Researcher: How can a minibinder cover a site where greasy side chains lie beside acidic groups, an arginine and exposed backbone? That is the problem posed by our target, a YCII-related domain-containing protein.

The target is: MKFLMLVFSDPARSSDEEPPVPIEQWVEEAYGSGKATDGDRLRPSAEARTIRRRDGEVRVTDGPATPAHVEIAGFDILECADMEEAIALAGRHPMATAGIIELRPAWPLDL

The 84-residue starting binder is: GRVERIVREVFAAIAQFAAEVDGVSTEPERILFRYEVYRTYYKLLAEVRRLPPGEDRGIGERALAIYAAAARRILDRLDELARQ

In silico complex, binder last:
């Protein structure tokens, strides 16, 4: 199954809690095994551009489409057997401890 | 060719991380900086492994070793700054 993993910074989160593994180990587990296939850190939300087309006109506004308390700071594309495995992998990511991680299962054709 | 691109990517990545490291100030930023350094290693490793065995793969492997050594120094710098 394919998942979009969204990584958020959470300004309200303040904690000395240690993650289960350091980020280098998470990257080795995820990318070294092929359970993560692509990903990147993202530039700040202030650098986002939101694009709409209305009445044939393209309109561009600064910032994200959905202003939010938390900031999207990264993403990964996961290939896991199921949601349980994806949750287990995401839960070990240091940003699950320091911030927030959201998993969105992809909805491909059933071929 | 492909190996020359890998070598250019190694040195470009090292230069970019070296330029960024002094501006990394928060714990989330440090985590994501380290993420990018290690993810870049695995991206480069995959590219090197797709090279045919022989001279080109040897060059790619040496470039990857240069990346790993420079990345360690950059991450040591990151840790030093976090203590200040």

Modeller: All structures and binding effects here are computed predictions, not measurements.

Researcher: Take Y to K at position 35 with R to Y at position 39, in binder helix 2.

Modeller: Y35 lies against target I23, V27 and D40 and hydrogen-bonds to target Y31 and D76. R39 contacts target Y31 and G39 and pairs with D40. The mutant underperforms in silico. K35 pairs with target D76 and Y39 bonds to target D38, apparently too little compensation for the lost interactions.

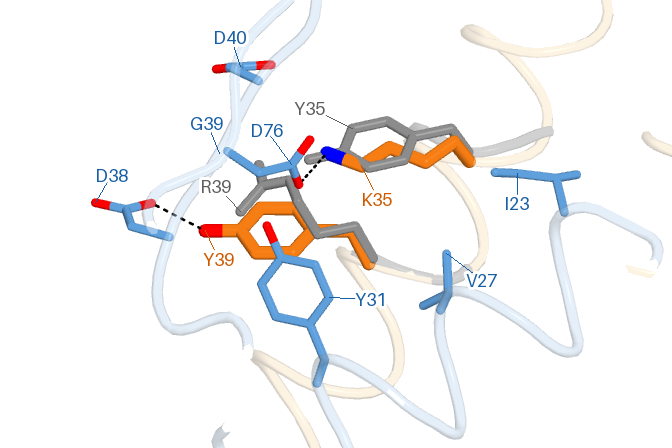
Y to K at position 35 and R to Y at position 39 near target Y31, D38 and D76, with old side chains gray, new ones orange and target residues blue. Here and below, any dashes link polar atoms that lie close in one sampled model; the text counts only contacts that most of the models share.

Researcher: What about I to G at position 31 with Y to H at position 35?

Modeller: Binder I31 covers target I23, P94 and M95, sharing I23 with Y35. Predicted affinity falls sharply. G31 only grazes I23, while H35 bonds to target H93 instead of Y31 and D76. Glycine may also loosen the helix, but neither substitution is isolated.

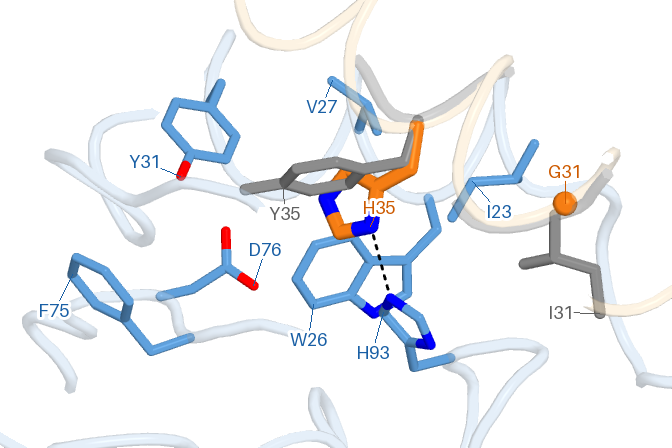
I to G at position 31 and Y to H at position 35, near target I23 and H93.

Researcher: And E to L at position 36?

Modeller: E36 sits near the like-charged target D40 and bonds to the backbone of R41. The substitution is predicted to be harmful. Leucine still touches R41 but loses that bond, and probably suits these charged surroundings poorly.

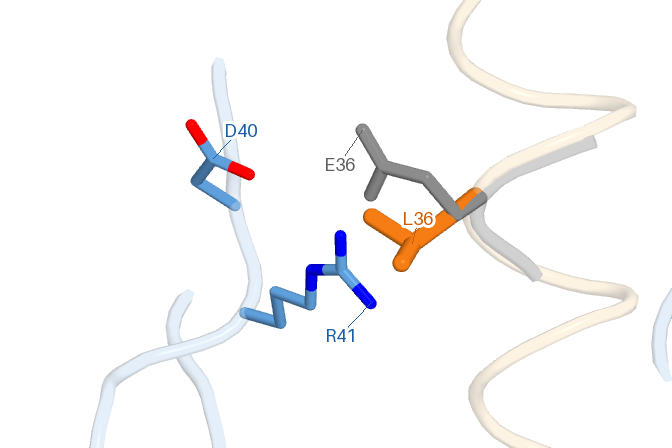
E to L at position 36, beside target D40 and R41.

Researcher: Y to E at position 35, replacing the ring between target I23 and D76?

Modeller: Predicted affinity barely moves. E35 keeps I23 and bonds to target H93, while binder R39 and K43 pair with target D76 and D38. These gains may offset placing an acid near D76. The starting design remains the current lead.

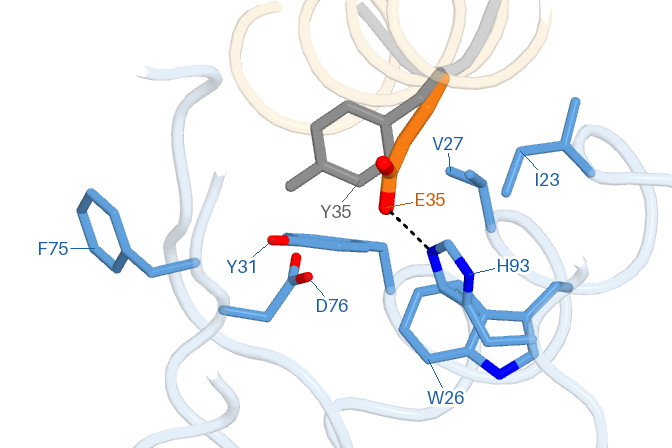
Y to E at position 35, near target I23, D76 and H93.

Researcher: In helix 1, E to H at position 20?

Modeller: E20 forms a salt bridge with target R41. This mutant is expected to be a weaker binder. H20 finds no lasting contact, suggesting that the charge pair matters.

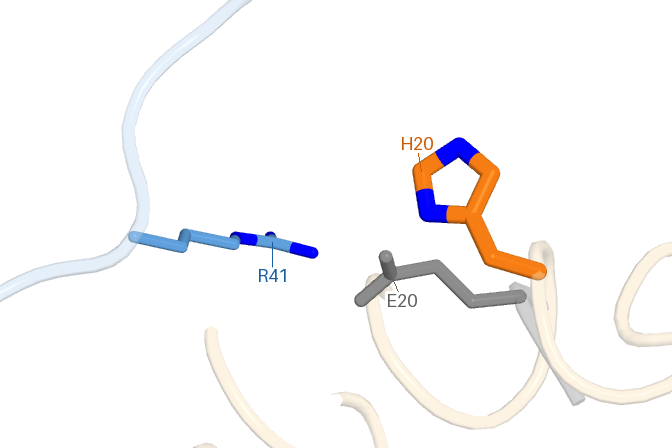
E to H at position 20, near target R41.

Researcher: I to Q at position 31, on the patch of target I23, P94 and M95?

Modeller: That is predicted to be harmless, though it is not kept. Q31 merely brushes I23, but binder Y35 and R39 find new hydrogen bonds, so this packing seems replaceable.

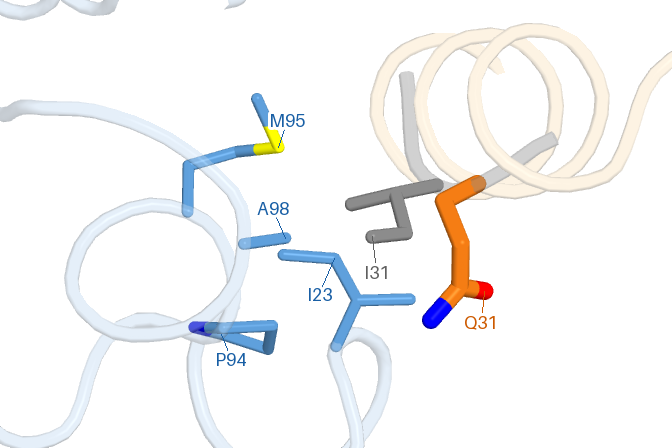
I to Q at position 31, near target I23, P94 and M95.

Researcher: Y to F at position 35 with E to K at position 36?

Modeller: Y35 bonds to target Y31 and D76, and E36 neighbors target D40. Predicted binding is about level, so neither is retained. F35 packs broadly without a hydroxyl. K36 pairs with D40 as binder R39 loses that pairing, perhaps an even trade.

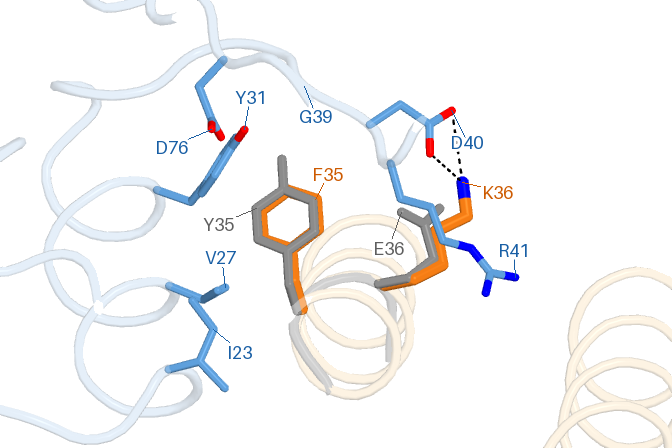
Y to F at position 35 and E to K at position 36, near target D40 and D76.

Researcher: L to E at position 32 with Y to I at position 35?

Modeller: L32 rests on target A73, and Y35 spans target I23 to D76. Predicted affinity falls. E32 still meets A73, but I35 reaches only I23. A charge beside a nonpolar surface, reduced packing, or both could be responsible.

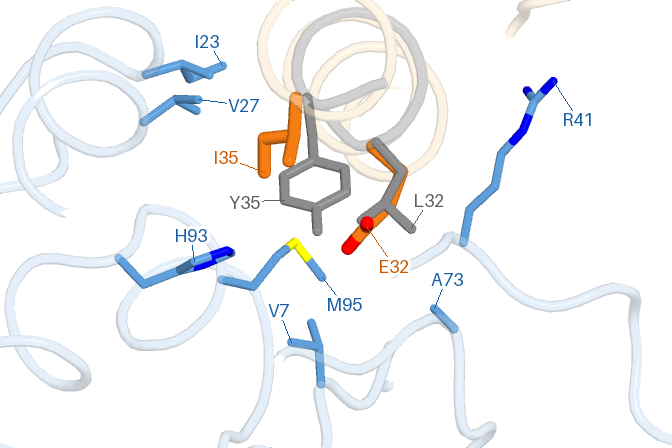
L to E at position 32 and Y to I at position 35, near target A73 and I23.

Researcher: Y to S at position 38 with A to R at position 46?

Modeller: Y38 leans on target E24 and V27, while A46 has no stable partner. The mutant outperforms the start in silico and becomes the current lead. S38 keeps both contacts, and R46 bonds to the backbone of target T37. That added reach may help, though the substitutions cannot be credited separately.

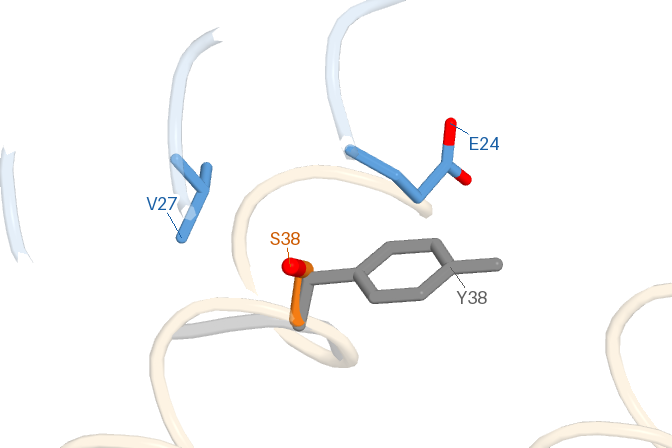
Y to S at position 38, beside target E24 and V27.

Researcher: L to F at position 32 with R to L at position 34?

Modeller: L32 now skims target R41 and A73, while R34 touches target I23 and pairs with E24. The combination is predicted to be neutral and is dropped. F32 meets target V7, A73 and M95, possibly balancing the salt bridge that L34 cannot make.

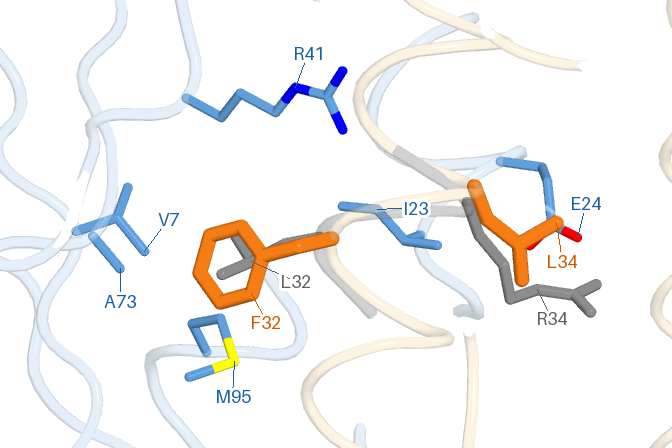
L to F at position 32 and R to L at position 34, near target V7, E24 and M95.

Researcher: E to N at position 36, replacing the acid beside target D40 and R41?

Modeller: Predicted affinity rises, making this the current lead. N36 rests against R41 without the backbone bond, and binder L32 settles onto target A73 and M95. Asparagine probably relieves repulsion from D40 while, unlike leucine, remaining polar.

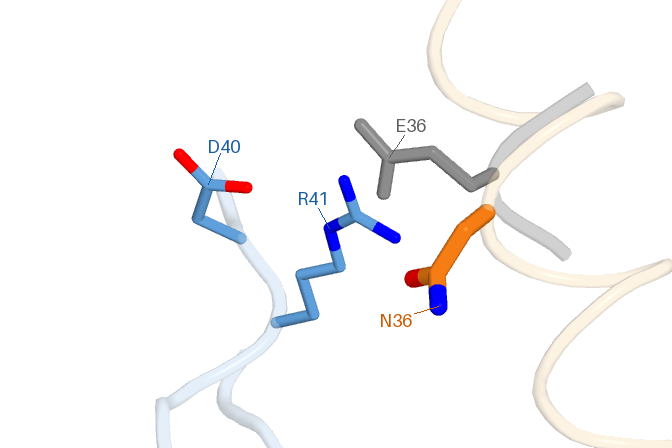
E to N at position 36, beside target D40 and R41.

Researcher: A to R at position 12, a helix 1 site without a steady target partner?

Modeller: Predicted binding is essentially unchanged. R12 finds no partner either, which likely explains the result, and it is not carried forward.

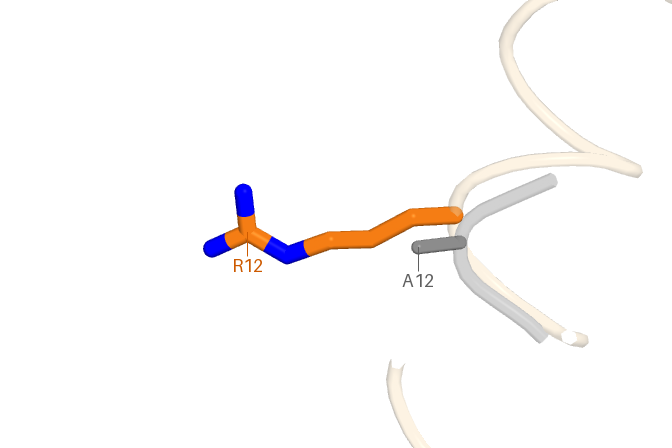
A to R at position 12, with no target residue close enough to draw.

Researcher: K to H at position 43 with R to M at position 46?

Modeller: K43 pairs with target D38 and bonds to the G39 backbone, while R46 bonds to the target backbone at A36 and T37. Together the substitutions are predicted to diminish binding. H43 keeps the G39 bond without the salt bridge, and M46 disengages, so lost polar anchoring is a plausible cause.

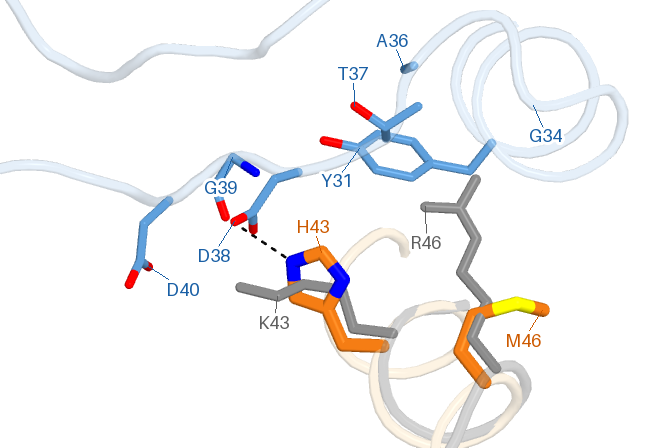
K to H at position 43 and R to M at position 46, near target A36, T37 and D38.

Researcher: D to E at position 22 with L to K at position 75?

Modeller: D22 has no regular contact, and L75, in helix 3, grazes target E24. The mutant roughly ties in silico and is set aside. E22 stays unengaged, while K75 pairs with E24, perhaps gaining no more than it costs to shed water.

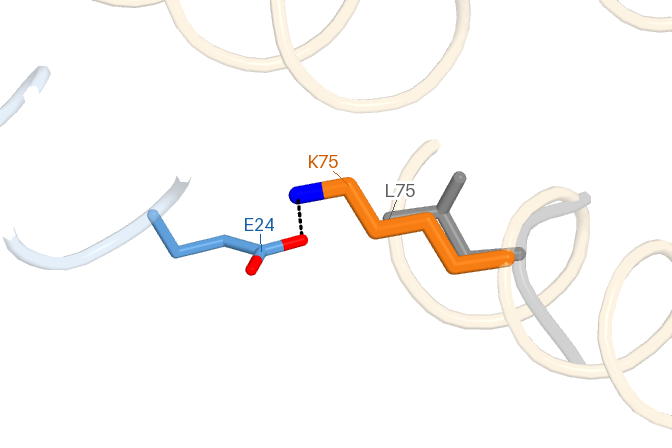
L to K at position 75, beside target E24.

Researcher: R to Y at position 39 with R to F at position 46?

Modeller: R39 now pairs with target D76 and bonds to the F75 backbone, while R46 holds target A36 and T37. This is expected to be a far weaker binder. No reliable binding arrangement emerges, so new contacts are unknown. Removing both arginines may unmoor helix 2.

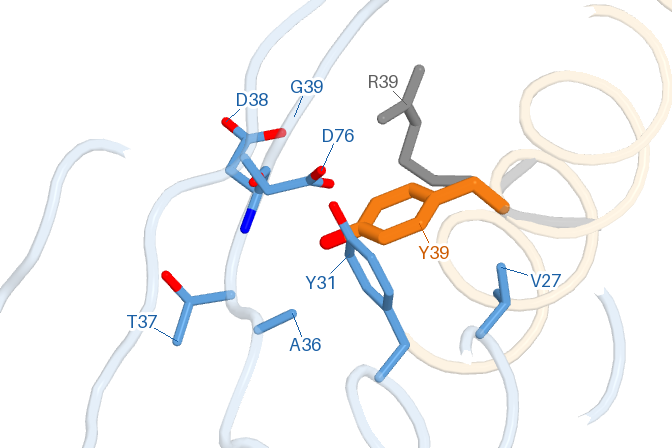
R to Y at position 39, overlaid on the current lead's pose near target Y31, G39 and D76.

Researcher: E to L at position 20 with Y to M at position 35?

Modeller: E20 pairs with target R41, and Y35 now contacts target V7, I23, V27, D76 and H93. Predicted affinity falls steeply. L20 hardly reaches R41, and M35 meets target I23, W26 and V27. Losing both the salt bridge and the D76 hydrogen bond probably contributes.

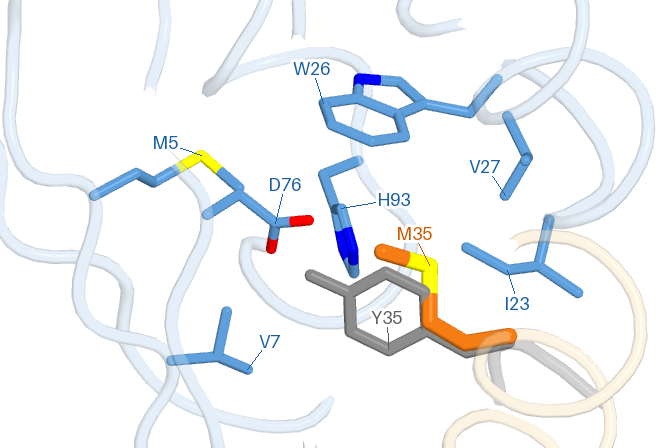
Y to M at position 35, near target I23, W26, V27 and D76.

Researcher: Y to L at position 35, in that same pocket, with K to M at position 43, the partner of target D38?

Modeller: The mutant underperforms badly in silico. L35 touches only target H93, and M43 lies on target Y31 and D38 without a charge pair. The combined loss of packing and polar bonds may explain it.

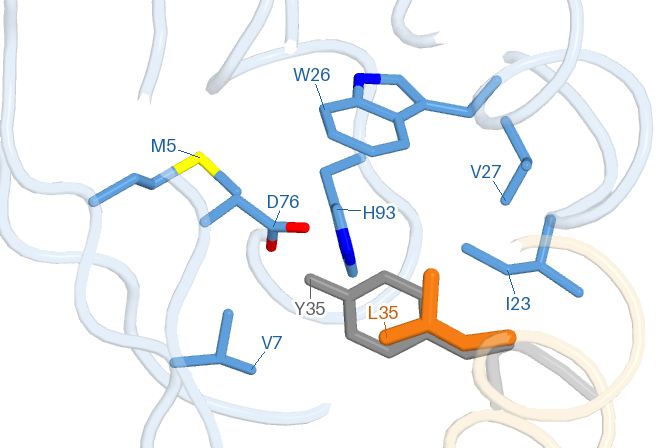
Y to L at position 35, near target I23, D76 and H93.

Researcher: R to L at position 34 with L to Q at position 75?

Modeller: R34 pairs with target E24, which L75 just brushes. The change is predicted to be harmless, without a gain. L34 keeps contact with target I23 and Q75 bonds to E24, possibly replacing the lost bridge.

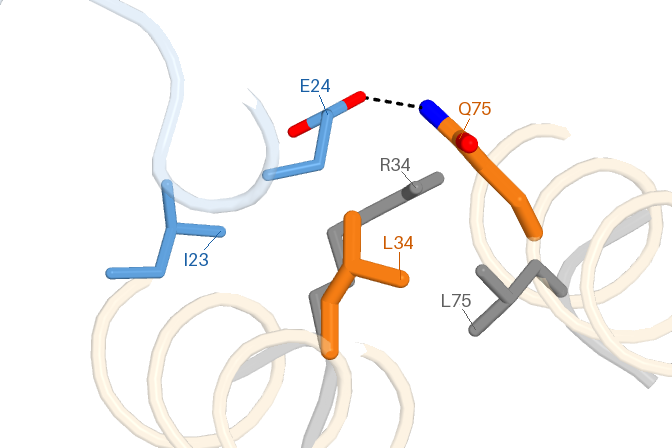
R to L at position 34 and L to Q at position 75, near target I23 and E24.

Researcher: Which design comes out best overall?

Modeller: The current lead, carrying E to N at position 36, Y to S at position 38 and A to R at position 46. It is expected to be a far stronger binder than the start, with a confidently modelled interface.

Its sequence is: GRVERIVREVFAAIAQFAAEVDGVSTEPERILFRYNVSRTYYKLLREVRRLPPGEDRGIGERALAIYAAAARRILDRLDELARQ

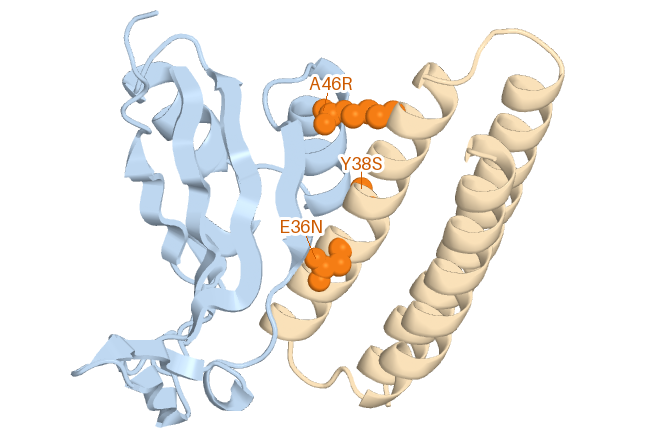
The final complex, with the target pale blue, the binder pale orange and side chains that differ from the start as orange spheres.

Researcher: So what does this target want from a binder?

Modeller: The predictions favor a helix with a packed center and polar anchors. Binder I31, L32, Y35 and Y42 supply the packing, although glutamine at 31 and glutamate at 35 are each tolerated. Long, basic side chains at 39, 43 and 46 reach target D76, D38 and exposed backbone, while an acid at 20 meets target R41. Position 36 does best with a neutral, polar residue, and serine suffices at 38 alongside R46.

They disfavor leucine at 36, losing the acid at 20, and paired substitutions that remove the basic anchors. Glycine at 31 and glutamate at 32 also warrant caution, though each appears only alongside a change at 35.